# Antibody Fv against a Staphylococcus felis ribosomal protein domain

The target was the ribosomal protein eL8/eL30/eS12/Gadd45 domain-containing protein from Staphylococcus felis.

Target sequence: MNHQSFLNFLGIAMRAGKVKTGEAVILTELKKKQLKLVLIAKDASKNTQHQMINKCNTYQIPYRIVCDRFELGNALGKSARVNVGITDQGFAKKLISMIDE

Starting Fv, numbered sequentially along each chain: VH: EVQLVESGAEVKKPGASVKVSCKASGYTFEFYTMHWVRQAPGQRLEWMGWIRALNGKTKYSQKFQDRVTITRDTSASTAYMELSSLRSEDTAIYYCARARPPGIVSGGNSLGYVLIYWGQGTLVTVSS VL: QSALTQPASVSGSPGQSITISCTGTSSDVVNYDSVSWFQQHPGKAPKLMLYDVSLRPSGVSSRFSGSKSGNTASLTISGLQAEDEADYYCSSTLKGNRVVFGGGTKLTVL

Computed backbone of the complex, before any changes:
Amino acid sequence: MNHQSFLNFLGIAMRAGKVKTGEAVILTELKKKQLKLVLIAKDASKNTQHQMINKCNTYQIPYRIVCDRFELGNALGKSARVNVGITDQGFAKKLISMIDE
Amino acid sequence: EVQLVESGAEVKKPGASVKVSCKASGYTFEFYTMHWVRQAPGQRLEWMGWIRALNGKTKYSQKFQDRVTITRDTSASTAYMELSSLRSEDTAIYYCARARPPGIVSGGNSLGYVLIYWGQGTLVTVSS
Amino acid sequence: QSALTQPASVSGSPGQSITISCTGTSSDVVNYDSVSWFQQHPGKAPKLMLYDVSLRPSGVSSRFSGSKSGNTASLTISGLQAEDEADYYCSSTLKGNRVVFGGGTKLTVL
């Protein structure tokens, strides 16, 4: 995966209004089936990753573990982020294709 | 609820081929990797290969790469495993299993596949 | 044969703790941060008990725990119960994104 291209595209998704962040927001959107993909930082604690993975499995929302929290936050123009939600199927497919190369 | 439903048991003669199907439901089929794992009677689990449903890319075990072909039909949410030139030692239960893709860490390292959901298994018997 | 070696069998009495080892050849080949453990009862598909060395999927008892040291991952079952009698497999991802299973360990509860 080309990290810079991925992070640039994530920034485009953010500017298009297709990104959510914040654990409480992401959990709410998961329950509503509004998320199409969850990104989890690789340097999040094992407990943090585990809890989010279990939630994604419960609601059958795909997830990927990528990047560190600072890379994710910076792509969104924000501070460190351990969880990032994508609300659009088209953006989710493109991001997944970059990760799964 | 994730379900993986495999095709029925098969009896084949040596030299024939078999194609096992795995129909997936309860999730977005194209966003995951499907794996095939077999187990001969009383023997260990053997990984055969995987397919990325999104783009059809495959990876095969070196043991099976000359005889196995893994495919998918995204419109049917179904993966297939075909094993050719069957021998008696190919008698086994053939499982499909859905994995999360490996994660990518800073610096490009992979976290590996996790085979969380499994089909019920398909018995393939190869006998004369 | 397999890049991952397990003991062929282990046994324990109800209430005891047992440990099953999974030893690989080299960290250049095997990713010891991504070891999974599977339980398999006769006639059933394998069930994921642990992933990424020590993490439990939802619904798996906290009696199952995992660790690693060097090239060895370990599955520990505390408070052994009759239903824990099964075959146990470790698994990891090799360099090049291929998957490998250990040879399996038969656990007998006496």

All structures and binding outcomes here were computed, and none came from an assay.

## CDR-H1, CDR-H2 and the surrounding loops

The first candidate combined heavy-chain F31→Y and A53→P, and this form of the binder was predicted to grip the target more tightly. Y31 kept the phenylalanine's packing against target P62 and I96 and its backbone hydrogen bond to target R64, while position 53 made no lasting contact before or after. The pose moved, giving up contacts with target Q60 and S97 as CDR-H3 reached target F6, E71 and D100. Neither mutation could be credited alone, and both entered the running best.

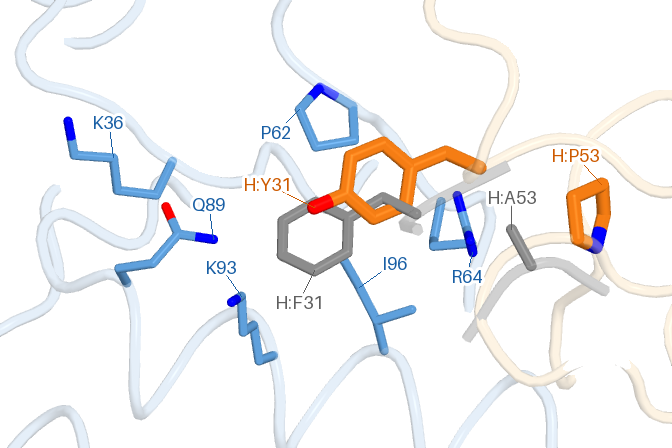
Heavy-chain F31→Y and A53→P near target P62, R64 and I96, with old side chains gray, new ones orange and target residues blue. Only one of the repeated predictions is pictured each time, with dashes for its possible hydrogen bonds; only those that persist from model to model count as bonds in the text.

The sequence containing heavy-chain S106→L and light-chain R56→V bound more loosely in the model. S106, in CDR-H3, had hydrogen-bonded to target D68 and E71. Leucine has no hydroxyl to offer these carboxylates, and it lay against target H3 and F6 in an altered pose. Light-chain position 56 had no regular partner with either side chain.

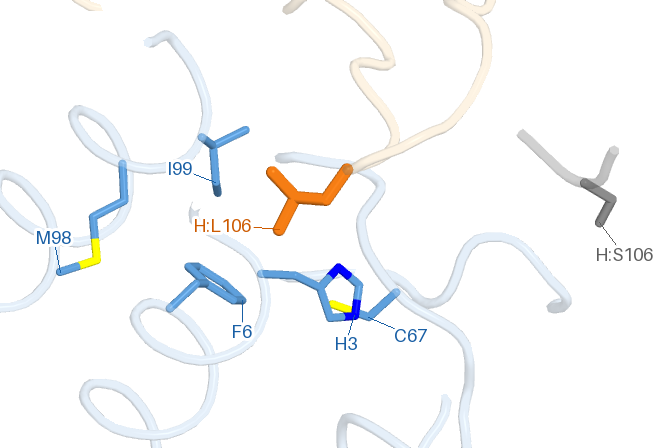
Heavy-chain S106→L near target H3, F6 and C67, with the old binder laid onto the new pose.

The variant with heavy-chain S106→A and light-chain Y51→F showed poorer predicted binding. Each mutation removed a hydroxyl. A106 merely grazed target C67, D68 and E71, and framework position 51 lost its faint contact with target H50. A new hydrogen bond from heavy-chain Y31 to target Q89 evidently did not compensate.

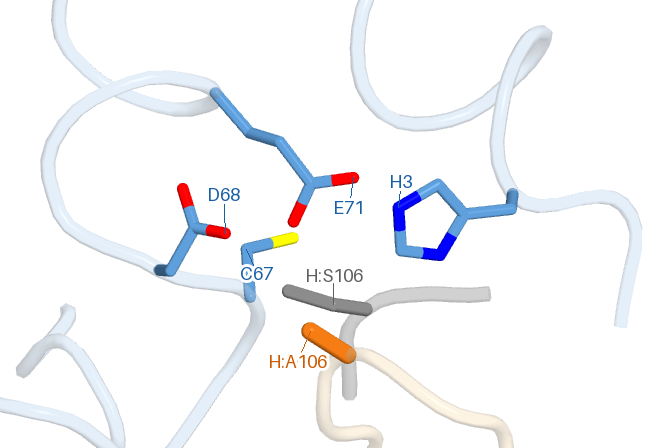
Heavy-chain S106→A beside target C67, D68 and E71.

With heavy-chain Y32→I and L54→P, the binder lost much of its computed affinity. The model could no longer place it reliably, although Y32 had only brushed target N57 and Y63, and L54 target I96. Losing an aromatic ring or constraining the CDR-H2 backbone may have disturbed the loops, but the two effects could not be separated.

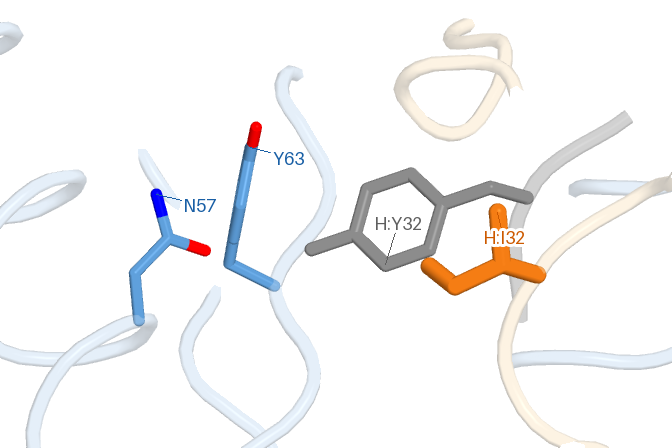
Heavy-chain Y32→I with target N57 and Y63.

For the light-chain Y32→L variant, the predicted strength of binding shrank. This CDR-L1 position made no sustained target contact as either tyrosine or leucine, so the contacts offered no explanation.

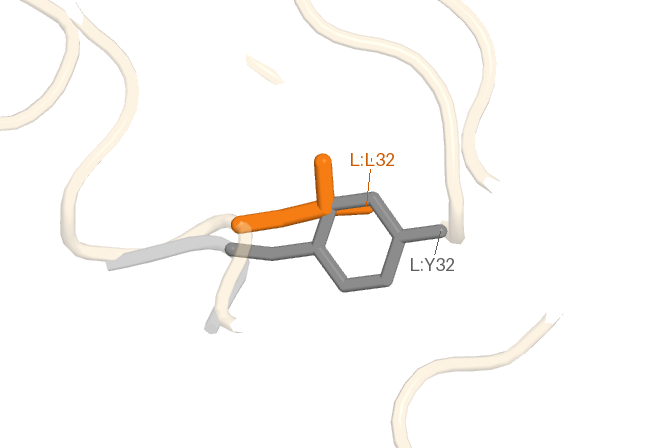
Light-chain Y32→L, with the old binder laid onto the new pose and no target residue close enough to draw.

Heavy-chain Y31→K with Y32→N probably left the binder holding the target far less tightly, according to the model. No dependable pose emerged. Two neighbouring CDR-H1 rings had become flexible or small polar side chains, and lysine was plausibly a poor match for the nonpolar surface of target P62 and I96, with target R64 nearby.

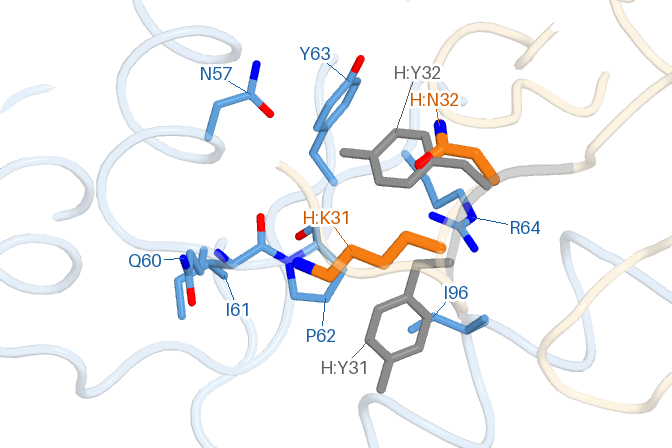
Heavy-chain Y31→K and Y32→N near target P62, Y63, R64 and I96, with the variant laid onto the earlier pose.

The light-chain Y51→E form was predicted to grip the target less tightly. Like phenylalanine before it, glutamate failed to keep the tyrosine's light touch on target H50. The adjacent light-chain D52 gained a salt bridge with target K46, but that was not enough to offset the change.

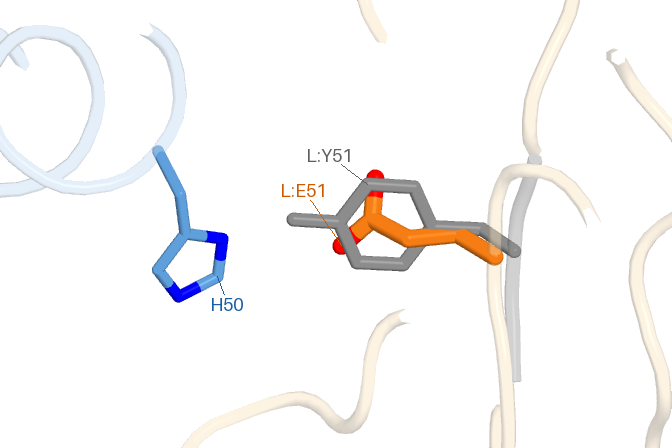
Light-chain Y51→E near target H50, with the old binder laid onto the new pose.

## CDR-H3 and the acidic patches

The sequence containing heavy-chain S106→A alone bound more loosely in the prediction. Hydrogen bonds to target D68 and E71 again gave way to glancing contacts. With no second mutation involved, this was the clearest sign that the serine hydroxyl was useful in this pose.

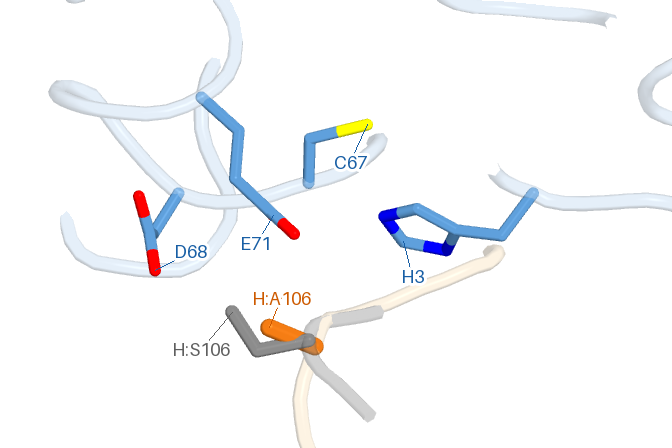
Heavy-chain S106→A among target H3, C67, D68 and E71.

The heavy-chain P102→K variant showed poorer modelled binding. Proline had rested against target D100, whereas lysine only skimmed target R64, I99, D100 and E101. It formed no salt bridge despite the nearby acids, so the loop may have given up a compact, rigid residue for little return.

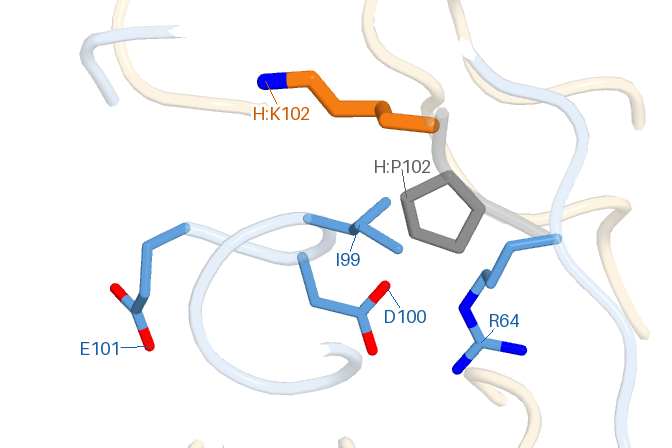
Heavy-chain P102→K near target R64, I99, D100 and E101.

The variant carrying heavy-chain Y31→S and light-chain L55→P lost a great deal of predicted affinity. S31 retained target P62 and the backbone bond to target R64, but no longer reached target I96. Light-chain position 55, in CDR-L2, went from grazing target K46 to lying against target H50. The binder also repositioned, and CDR-H3 lost contacts with target F6, C67 and D100. The missing ring was one plausible cause among several.

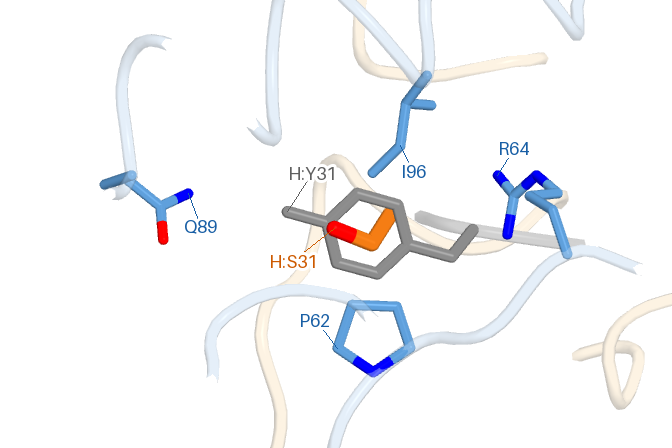
Heavy-chain Y31→S with target P62, R64, Q89 and I96.

For the heavy-chain I104→L variant, the computed strength of binding persisted at about the same level. Leucine lost the contact with target M1 but still nestled against target H3, F6 and V66, and its backbone still hydrogen-bonded to that of target I65 and C67. Either aliphatic shape seemed acceptable, and the running best kept isoleucine.

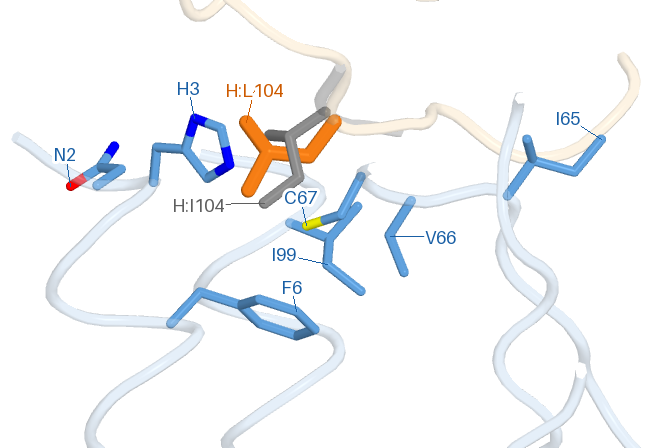
Heavy-chain I104→L near target H3, F6, I65, V66 and C67.

Heavy-chain P102→F with S106→A probably left the binder attached far less tightly, going by the prediction. F102 hardly met target D100, and A106 lay against target K42 instead of bonding to the acids. As the pose changed, heavy-chain I104 lost target F6 and its backbone bond to target C67. The drop exceeded that for S106→A alone, suggesting that the bulky ring, or the loss of proline, added harm.

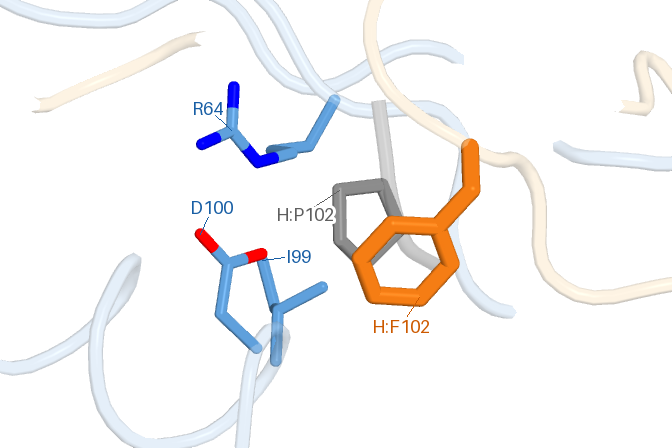
Heavy-chain P102→F beside target R64, I99 and D100.

The heavy-chain R52→E form was predicted to grip the target far less tightly. This CDR-H2 arginine had leaned on target D100 and hydrogen-bonded to its backbone. Glutamate cannot donate such a bond and would bring negative charge toward target D100 and E101, which may explain why no credible pose was found.

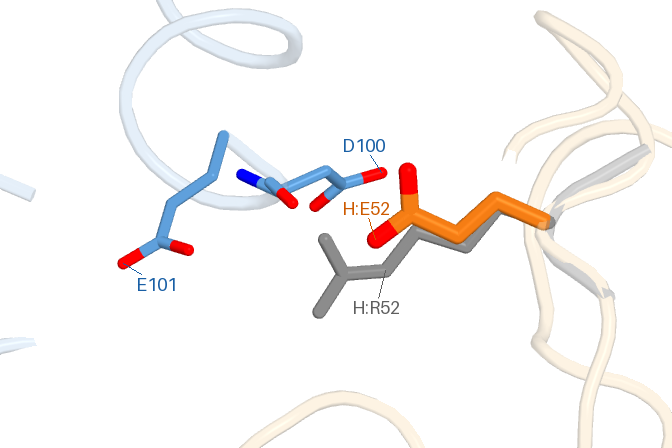
Heavy-chain R52→E near target D100 and E101, with the variant laid onto the earlier pose.

The sequence containing heavy-chain S106→K and light-chain D52→E bound more loosely in the model. Lysine might have been expected to suit target D68 and E71, yet it found no stable partner. Light-chain D52 had formed a salt bridge with target K42, while the longer glutamate only brushed target K46. Suitable charges apparently could not stand in for suitable geometry.

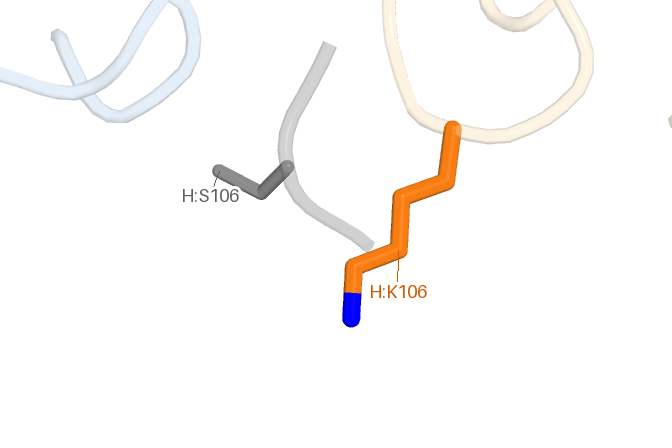
Heavy-chain S106→K, with the old binder laid onto the new pose and no target residue close enough to draw.

## Around the target's Y63 strand, and CDR-L1

The heavy-chain R100→L variant showed better predicted binding. This CDR-H3 arginine had no consistent target partner, whereas leucine lightly touched target N57 and Y63. The pose shifted, restoring heavy-chain V2 and R98 to target Q60 and heavy-chain L54 to target S97, while CDR-H3 let go of target F6, C67 and D100. Similar shifts had accompanied weaker candidates, so removing an unpaired charge near the interface may have mattered more. The mutation joined the running best.

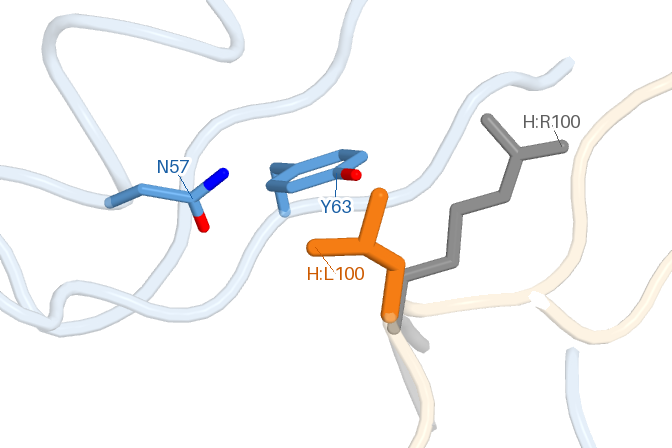
Heavy-chain R100→L near target N57 and Y63, with the old binder laid onto the new pose.

The heavy-chain Y31→Q variant of the binder lost much of its modelled affinity. Tyrosine had covered target P62, K93 and I96, with a backbone hydrogen bond to target R64. Glutamine kept only P62, and the neighbouring heavy-chain Y32 lost its own contact with that proline. This single mutation supported what the lysine and serine pairs had suggested: the site favored a broad aromatic ring.

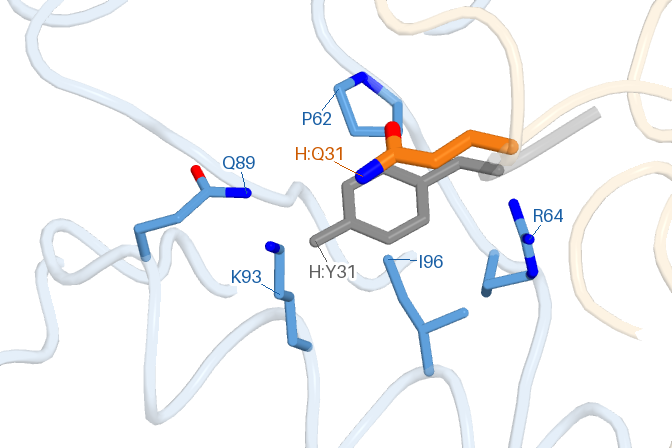
Heavy-chain Y31→Q with target P62, R64, Q89, K93 and I96.

For the heavy-chain P101→A variant, the predicted strength of binding shrank sharply. The proline had sat against target Y63 and R64, and alanine scarcely reached Y63. Heavy-chain L100 picked up packing with target I53 and a backbone hydrogen bond to target Y63, without rescuing the candidate. Proline probably supplied both contact surface and a fixed bend in CDR-H3.

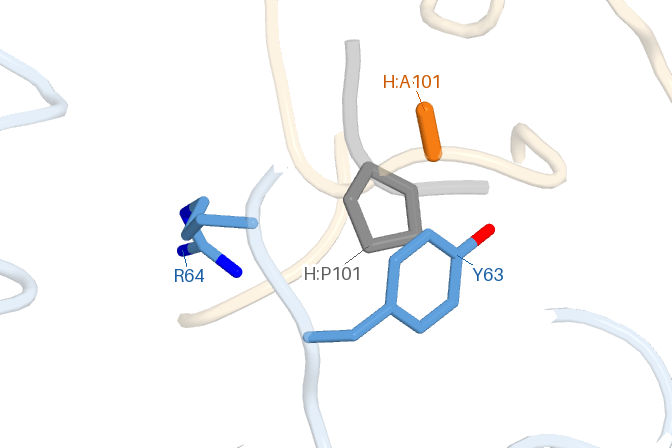
Heavy-chain P101→A against target Y63 and R64.

Light-chain Y32→L, now made on the running best that carried heavy-chain L100, probably left the binder holding the target more tightly, according to the model. Once again neither side chain had a lasting target contact. The same mutation had been unfavorable earlier, so its effect may have depended on the background, though the contacts did not show how. It was kept.

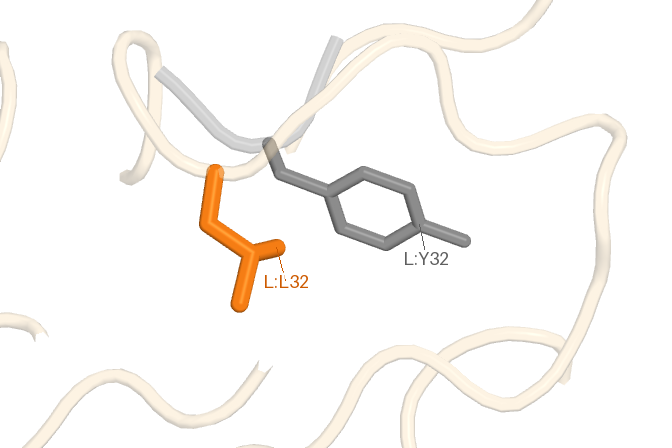
Light-chain Y32→L, with no target residue close enough to draw.

## The complex and the target's preferences

The best design overall carried heavy-chain F31→Y, A53→P and R100→L with light-chain Y32→L. It was predicted to bind far better than the starting Fv, with a confidently modelled interface.

Final sequence: VH: EVQLVESGAEVKKPGASVKVSCKASGYTFEYYTMHWVRQAPGQRLEWMGWIRPLNGKTKYSQKFQDRVTITRDTSASTAYMELSSLRSEDTAIYYCARALPPGIVSGGNSLGYVLIYWGQGTLVTVSS VL: QSALTQPASVSGSPGQSITISCTGTSSDVVNLDSVSWFQQHPGKAPKLMLYDVSLRPSGVSSRFSGSKSGNTASLTISGLQAEDEADYYCSSTLKGNRVVFGGGTKLTVL

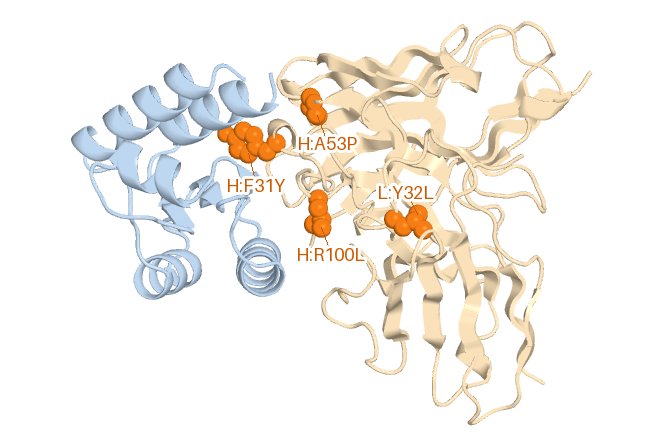
The final complex, with the target pale blue, the binder pale orange and side chains that differ from the start as orange spheres.

The predictions favored an aromatic residue at heavy-chain 31, spread over target P62, K93 and I96. In the final model, this tyrosine also hydrogen-bonded to target Q89 and, through its backbone, to target R64. They likewise favored heavy-chain R52 against target D100 and the rigid heavy-chain P101 against target Y63. Glutamine at 31, glutamate at 52 and alanine at 101 each carried a large predicted cost on their own.

Beside this core, leucine was preferred to arginine at heavy-chain 100, and either isoleucine or leucine served at heavy-chain 104 in the pose where they were compared. Light-chain Y51 was worth keeping for target H50. Heavy-chain Y32, L54 and R98 met target P62, S97 and Q60 respectively, but were never changed singly.

In the earlier pose, the predictions also favored heavy-chain P102 by target D100 and the small hydroxyl of heavy-chain S106 by target D68 and E71, although neither contact featured in the final interface. They argued against stripping rings from CDR-H1, replacing the CDR-H3 prolines, or adding lysine simply because acids lay nearby. Positions outside the interface, such as light-chain 32, needed judging afresh in each background.